# Editing a minibinder against a Nonomuraea PadR regulator

A tyrosine projects from one helix of the target, a PadR family transcriptional regulator from Nonomuraea, and several side chains of a 63-residue minibinder gather around it. Every structure and binding outcome described here is computed, and none is measured.

Target sequence: MSSIRIFILGALHERGSMHGHQLKLLAEQEHVDLWTDITVGGLYGAIKRLATEGLIEEARVERDGAYPQRRVWAITGEGRVVLSSLRLDGLREIVFRADPFDLAVTRLDPDNLEVLPDVIGARLGSLRAMLADHDVHMNAVTRYLSRSEVLVLKHRAARLRTEIAWHEELAEQLPQIIADERTKKDTP

Starting binder sequence: SSSDREEMLEILREQFPDYSEEEIHFLLFSMAVYYLQFGSGFDDYLRLVAASSEEDEEEEEEE

Folding the sequences together gives this model.
């Protein structure tokens, strides 16, 4: 949400002006969807909203031979002020989003409990594989990165370790969870 | 290290002379994330990014 606004305003601030298509290509080249909550598909909607808010403005409409007209966007003075504020807000915000798995595991189908050991085992296997891949490649990249960038990558690993530890506890308690669910089924 | 980072930044500046310094630094971090996720080498990633930029220049050449 605020990430996509920072991305758009930041890019326009650096270059002065850009086509919406150039912003899309920049987001794709930087693979922002791999490490941020930005979706490339949401980019044009965010541009429209920023324009409505007066943070960017149409610099001019260009037409290049047979191509459709392309709008050129530029950041406004208010946009530059808001960009500075958004960067600070990004540092202040604590993100603690709900995990859809929590609902799924607290609303189990009592007629299908037998799948749980395999499902939880597969989740744990996937999480462990993700961490192992991360750790194997970490040394190859850290020599190219700033201190804050290295810490962000370590943050990803720390989150995976926490998820793994929680899933290990879930797996350990699974027999008791199943027994509890069967008791609920027997007392409608 | 600092010298490894600067060598890579210079390579990226040469490949993308129209990018700002901030854009070059973001690209370097994105390369690291890509490598961590897919296990491809930096040379492979640089070729992918360079090919994409050539397509952009051909389609949206700015004067």
């Amino acid at each position: 949400m605020s990430s996509i606004r920072i991305f758009i305003l930041g890019a326009l601030h650096e270059r002065g002006s850009m086509h919406g298509h150039q912003l899309k290509l920049l987001a794709e080249q930087e693979h922002v969807d791999l490490w941020t909550d930005i979706t490339v598909g949401g980019l044009y909607g965010a541009i429209k909203r920023l324009a409505t808010e007066g943070l960017i403005e149409e610099a001019r409409v260009e037409r290049d031979g047979a191509y459709p007209q392309r709008r050129v966007w530029a950041i406004t003075g208010e946009g530059r002020v808001v960009l500075s504020s958004l960067r600070l807000d990004g540092l202040r915000e604590i993100v603690f989003r709900a995990d859809p798995f929590d609902l799924a595991v607290t609303r189990l189908d009592p007629d299908n409990l037998e799948v749980l050991p395999d499902v939880i085992g597969a989740r744990l296997g996937s999480l462990r594989a993700m961490l192992a891949d991360h750790d194997v490649h970490m040394n190859a990249v850290t020599r190219y990165l700033s201190r804050s960038e290295v810490l962000v990558l370590k943050h990803r690993a720390a989150r995976l370790r926490t998820e793994i530890a929680w899933h290990e506890e879930l797996a350990e308690q699974l027999p008791q969870i199943i027994a509890d669910e069967r008791t609920k089924k027997d007392t409608p | 290290s600092s010298s490894d980072r600067e060598e890579m930044l210079e390579i990226l500046r040469e490949q993308f002379p129209d990018y700002s310094e901030e854009e070059i630094h973001f690209l370097l971090f994105s390369m690291a994330v890509y490598y961590l996720q897919f296990g491809s080498g930096f040379d492979d990633y640089l070729r992918l990014v360079a090919a994409s930029s050539e397509e952009d220049e051909e389609e949206e050449e700015e004067e």

That tyrosine is the target's Tyr144, which the binder meets from its first helix and with Leu28 and Phe42. The binder's second helix runs through the middle of the site, between a largely nonpolar patch and the target's charged Glu14, Arg15 and Glu30. Its third helix passes the target's Gln29 and Arg70.

All edits are made in the binder. Each mutant is compared with the baseline, meaning the best design up to that point.

## Leucine in place of Tyr34, tyrosine in place of Leu36

These two second-helix edits are expected to hurt, and the baseline stands. Tyr34 normally rests against the target's His31, while Leu36 sits among the target's His134, His137, Met138, Val141 and Leu153. The mutant cannot be placed reliably on the target. A tyrosine may be too long and polar for so enclosed a spot, but either edit could be responsible.

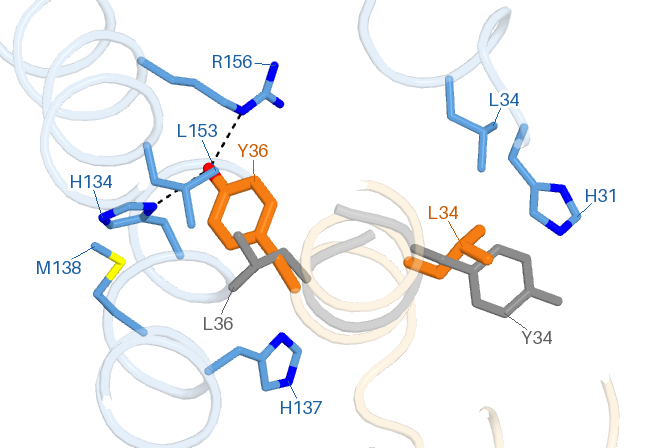
Leucine in place of Tyr34 and tyrosine in place of Leu36 near the target's His31, His137 and Met138, with old side chains gray, new ones orange and target residues blue. Only one of the repeated predictions is pictured each time, with dashes for its possible hydrogen bonds; the text goes by what most predictions agree on, which may be fewer bonds.

## Methionine in place of Arg5, tryptophan in place of Phe29

Predicted affinity decreases with this pair, so neither edit is kept. Arg5, in the first helix, forms a salt bridge with the target's Glu149 and a hydrogen bond to its Tyr144 backbone. Phe29, in the second, nestles against the target's Trp35, Glu149, Val152 and Leu153. Methionine cannot replace arginine's polar bonds, and tryptophan may crowd the pocket, though without a trustworthy pose both explanations remain guesses.

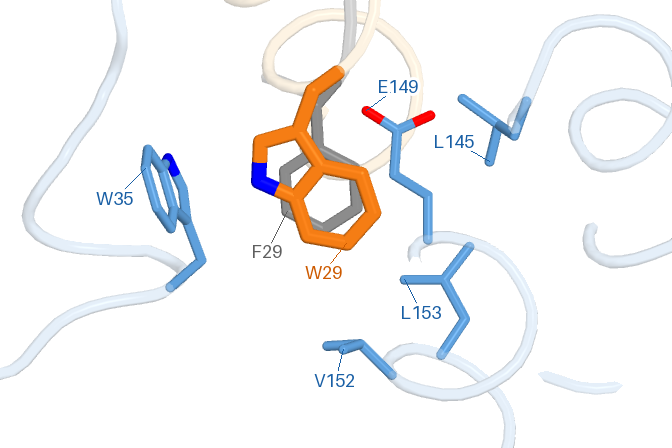
Tryptophan in place of Phe29, with the target's Trp35, Glu149, Val152 and Leu153.

## Phenylalanine in place of Gln37

Computed binding goes up by a large margin, and this mutant becomes the baseline. From the second helix, glutamine only grazes the target's Leu34, whereas phenylalanine lies against both Leu34 and the target's Arg156. An aromatic ring is a good partner for a leucine and for an arginine's long side chain, which probably explains the gain. It comes despite lost contacts elsewhere, including the hydrogen bond from the binder's Tyr19 to the target's Gln29.

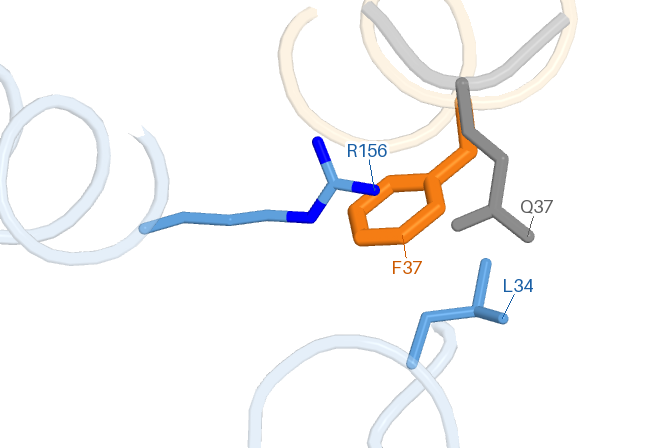
Phenylalanine in place of Gln37, with the target's Leu34 and Arg156.

## Tryptophan in place of Met8

This mutant is expected to be a weaker binder and is dropped. Both side chains reach from the first helix to the target's Tyr144, so the contacts do not explain the loss. Perhaps flexible methionine fits around the ring more easily than a rigid indole does.

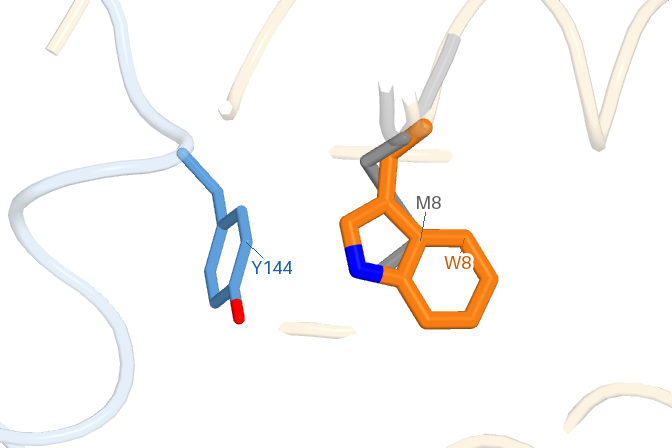
Tryptophan in place of Met8, beside the target's Tyr144.

## Serine in place of Arg5, leucine in place of Phe38

Predicted affinity decreases sharply, leaving the baseline as it is, and no dependable pose emerges. Serine is too short and lacks the charge to take over arginine's bonds with the target's Tyr144 and Glu149. Leucine removes a second-helix ring that touches the target's Leu34. Both mutants lacking Arg5 fare poorly, which suggests it matters, but each carries another edit.

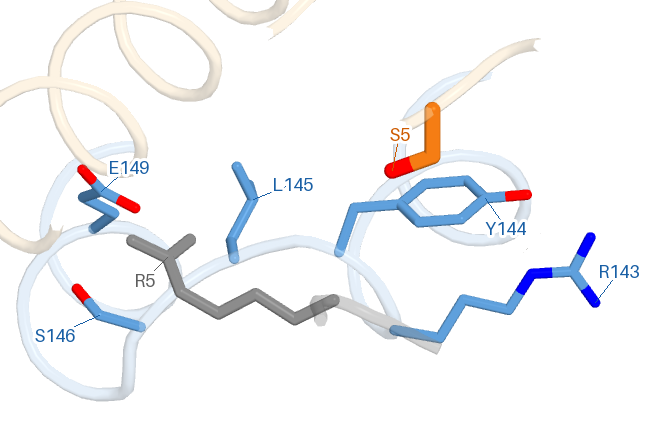
Serine in place of Arg5 near the target's Tyr144 and Glu149, with the mutant laid onto the earlier design's pose.

## Arginine in place of Phe26, asparagine in place of Ser53

Together these edits are expected to help, and both enter the baseline. In the current pose, Phe26 of the second helix leans on the target's Glu14, and arginine turns that contact into a salt bridge. Position 53, in the third helix, has no lasting target contact before or after. The binder's tail also gains contacts with the target's His21, Gln22 and Arg71. Pairing opposite charges is an attractive explanation, but this mutant does not isolate it.

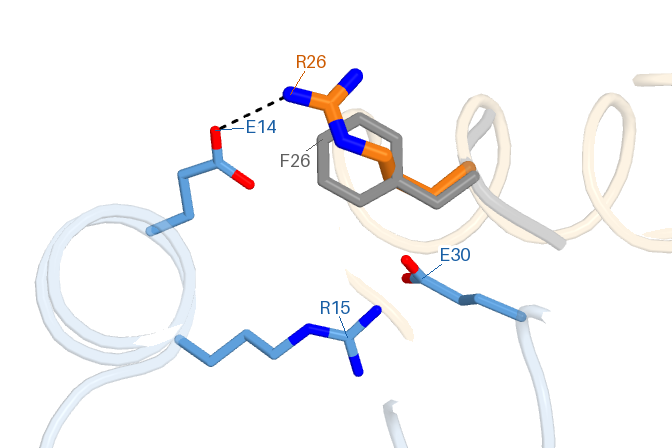
Arginine in place of Phe26, with the target's Glu14, Arg15 and Glu30.

## Leucine in place of Phe29, tyrosine in place of Glu61

Computed binding goes down, and the pair is discarded. Leucine still touches the target's Trp35 and Glu149 but no longer reaches its Leu153, suggesting an underfilled pocket. Near the end of the third helix, Glu61 hydrogen-bonds to the backbone of the target's Arg71, while tyrosine finds no regular partner. Either loss could contribute.

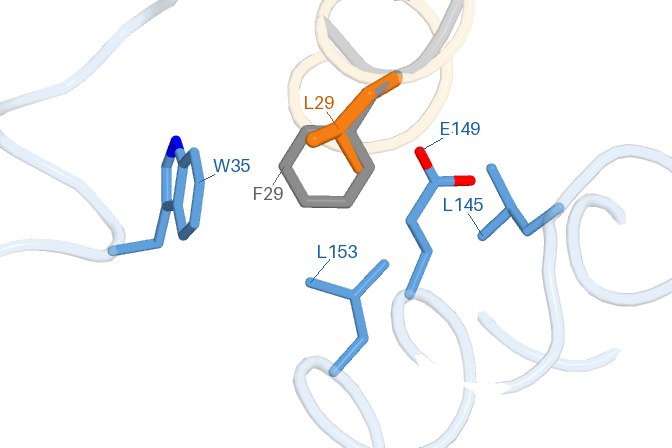
Leucine in place of Phe29, with the target's Trp35, Glu149 and Leu153.

## Leucine in place of Asp56, glutamine in place of Glu63

Predicted affinity is essentially unchanged, so the baseline stays. In the third helix, leucine gives up aspartate's hydrogen bond to the target's Gln22 but remains against Gln22 and Leu25. The terminal glutamine loses a salt bridge to the target's Arg71, while the binder's Glu59 gains one to Arg70. This acidic tail seems able to trade one partner for another.

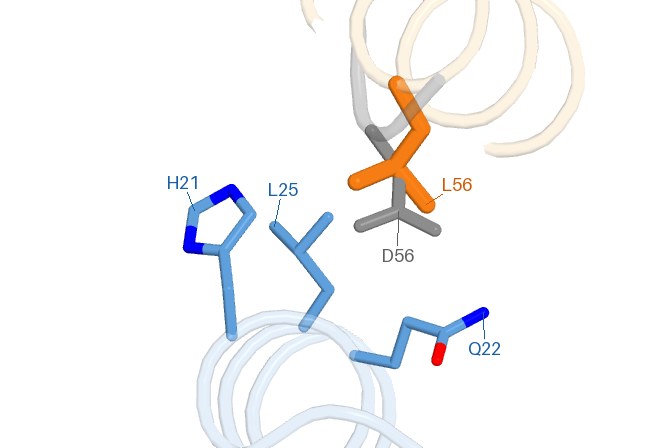
Leucine in place of Asp56, with the target's His21, Gln22 and Leu25.

## Glycine in place of Ala32, leucine in place of Phe42

The mutant is expected to be a weaker binder and is set aside. Ala32, in the second helix, tucks against the target's Val141 and Leu145, but glycine scarcely reaches Val141. Phe42, in the third helix, covers the target's Val141 and Tyr144, and leucine holds neither. Both edits strip nonpolar surface from the same patch, and glycine may also loosen the helix.

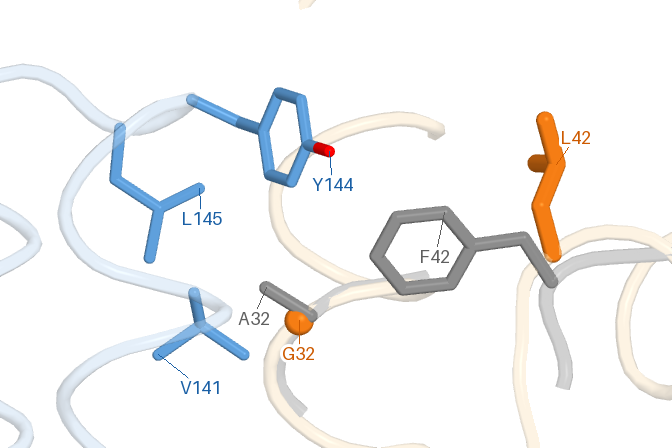
Glycine in place of Ala32 and leucine in place of Phe42, with the target's Val141, Tyr144 and Leu145.

## Tryptophan in place of Arg26

Computed binding holds about level, and arginine is retained. Tryptophan gives up the salt bridge and lies against the target's Ala11 and Glu14, while the binder's Ser20 gains a hydrogen bond to Glu14. A positive charge therefore appears dispensable here. The broader contact may compensate, or the earlier gain may owe something to Asn53.

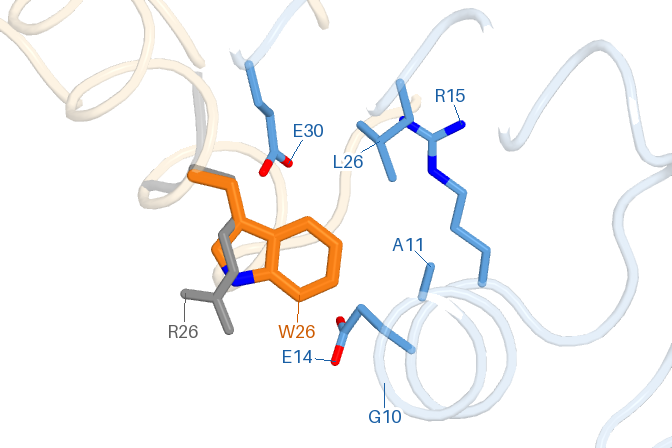
Tryptophan in place of Arg26, with the target's Ala11, Glu14 and Arg15.

## Phenylalanine in place of Ala32, tyrosine in place of Glu59

This combination is expected to hurt and is not carried forward. The new phenylalanine keeps alanine's partners and adds the target's Tyr144, but the binder's Leu28 and Phe42 both lose Tyr144, and Phe42 also loses Val141. The ring seems to displace its own neighbours. In the third helix, tyrosine forfeits Glu59's hydrogen bond to the target's His21, so crowding may not be the whole cause.

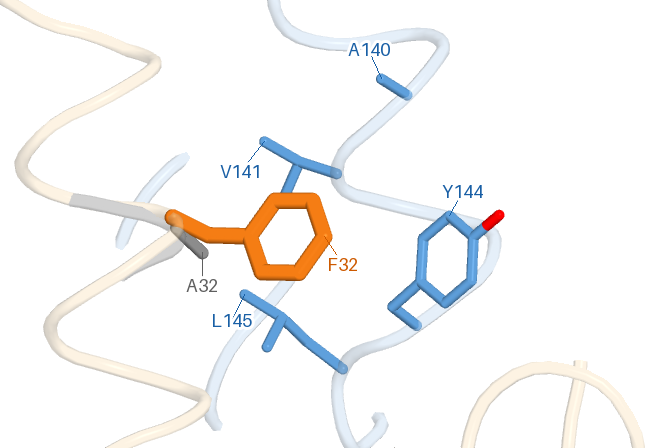
Phenylalanine in place of Ala32, with the target's Val141, Tyr144 and Leu145.

## Methionine in place of Phe37

Predicted affinity decreases, so phenylalanine stays. Methionine touches the same target residues, Leu34 and Arg156, although some third-helix contacts shift. Since phenylalanine outdoes both glutamine and methionine as single edits, the likely advantage is its broad, flat ring, beyond simply being nonpolar.

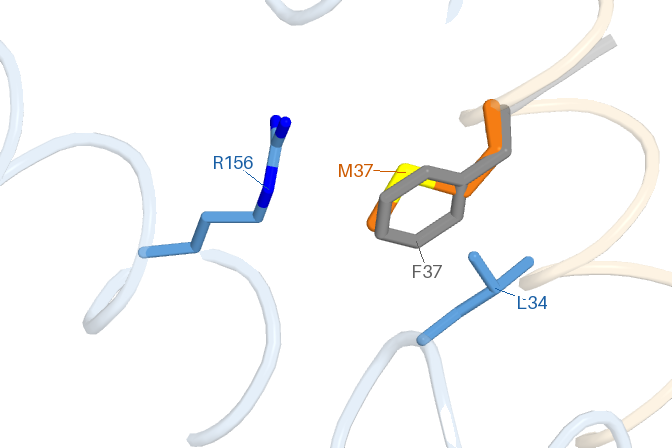
Methionine in place of Phe37, with the target's Leu34 and Arg156.

## Arginine in place of Glu61

Reversing this charge leaves computed binding about the same, and the edit is not adopted. Position 61 loses its hold on the target's Arg71, as does the binder's Glu63, while Glu60 finds the target's Gln22. The Arg71 contacts look expendable. By inference, leucine at position 29 is the likelier cause of the drop in the mutant that also carries Tyr61.

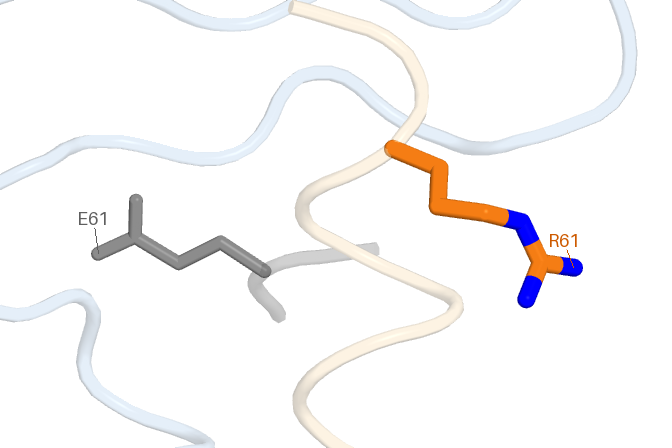
Arginine in place of Glu61, with the old binder laid onto the new pose and no target residue close enough to draw.

## Histidine in place of Tyr34, glutamine in place of Ser52

The mutant is expected to be a stronger binder and takes over as the baseline. Histidine keeps a ring against the target's His31 and adds a hydrogen bond to it, and the binder's Val33 and Phe38 now meet His31 too. In the third helix, serine only brushes the target's Leu25, whereas the longer glutamine lies along it and hydrogen-bonds to the target's Gln29. The binder's Asn53 also bonds to Gln29. Both edits plausibly give polar target residues better partners, and the credit cannot be divided.

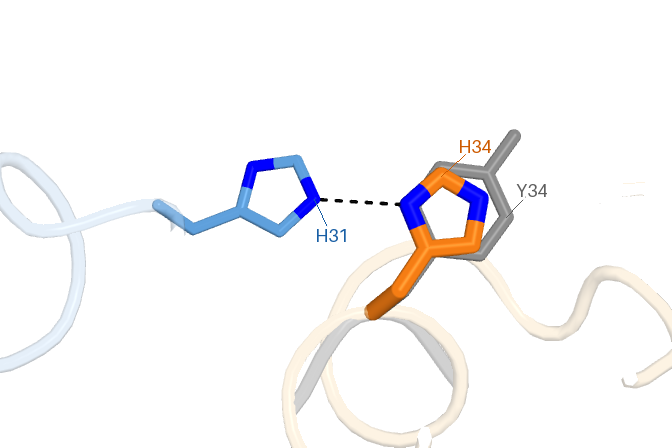
Histidine in place of Tyr34, beside the target's His31.

## Histidine in place of Tyr19, alanine in place of Glu22

Predicted affinity hardly moves, and the baseline is kept. Tyr19, in a loop, only skims the target's Arg15, and histidine has no consistent contact. Alanine in the second helix still touches the target's Glu14 and removes a close pairing of negative charges. That might seem useful, but no net benefit appears, perhaps because the binder's Arg26 already offsets the repulsion.

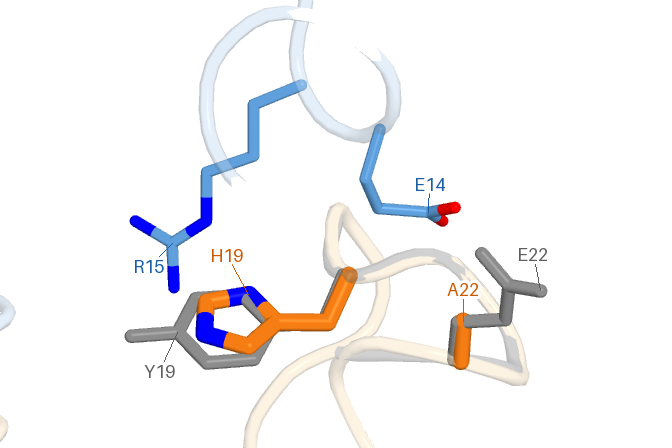
Alanine in place of Glu22 and histidine in place of Tyr19, with the target's Glu14 and Arg15.

## Histidine in place of Tyr19, alanine in place of Ser30

These edits are expected to make little difference and are left out. His19 again stays clear of the target. In the second helix, alanine sits against the target's Glu30 just as serine does, so the hydroxyl seems to add little. The binder's Phe38 slips off the target's His31 without an evident net cost.

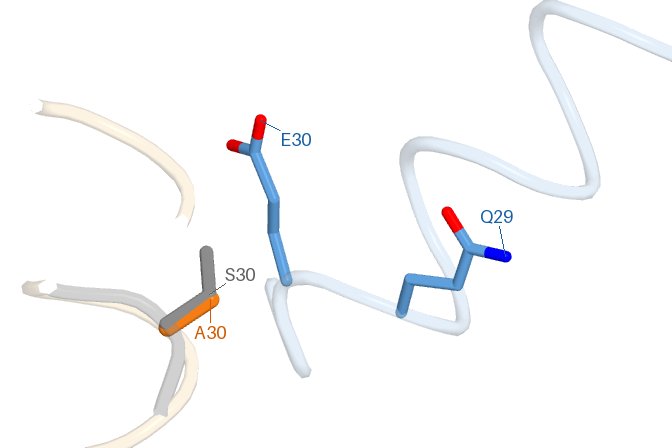
Alanine in place of Ser30, with the target's Gln29 and Glu30.

## What this target wants from a binder

The best design overall carries arginine in place of Phe26, histidine in place of Tyr34, phenylalanine in place of Gln37, glutamine in place of Ser52 and asparagine in place of Ser53. It is expected to be a much stronger binder than the starting design, and its interface is modelled with confidence.

Final binder sequence: SSSDREEMLEILREQFPDYSEEEIHRLLFSMAVHYLFFGSGFDDYLRLVAAQNEEDEEEEEEE

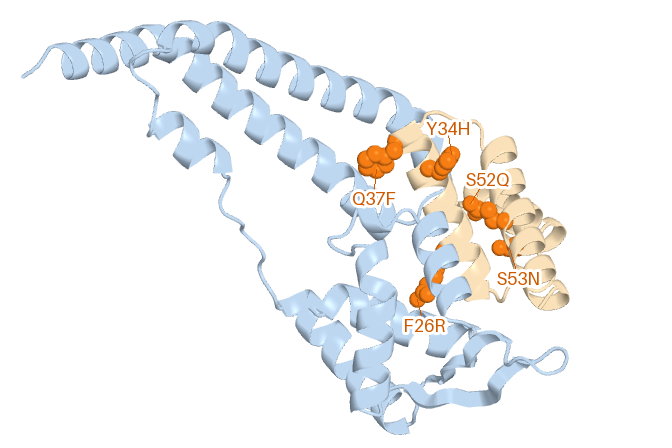
The whole final complex, with the target pale blue, the binder pale orange and the side chains that differ from the start as orange spheres.

The predictions most clearly favor phenylalanine at binder position 37, against the target's Leu34 and Arg156, and methionine over tryptophan at position 8, beside the target's Tyr144. Paired edits suggest keeping the rest of the nonpolar core closely fitted: Phe29 by the target's Trp35 and Leu153, little Ala32 and aromatic Phe42 by its Val141, and Leu36 by its His137 and Met138. They also support retaining Arg5 for the target's Glu149 and Tyr144 backbone.

Around that core, the predictions favor histidine at position 34 together with glutamine at 52, offering hydrogen bonds to the target's His31 and Gln29. Position 26 accepts arginine or tryptophan beside the target's Glu14. Binder positions 19, 22, 30, 56, 61 and 63 appear tolerant of change. The edits to avoid are those that overfill or hollow out the core, or remove the ring at position 37.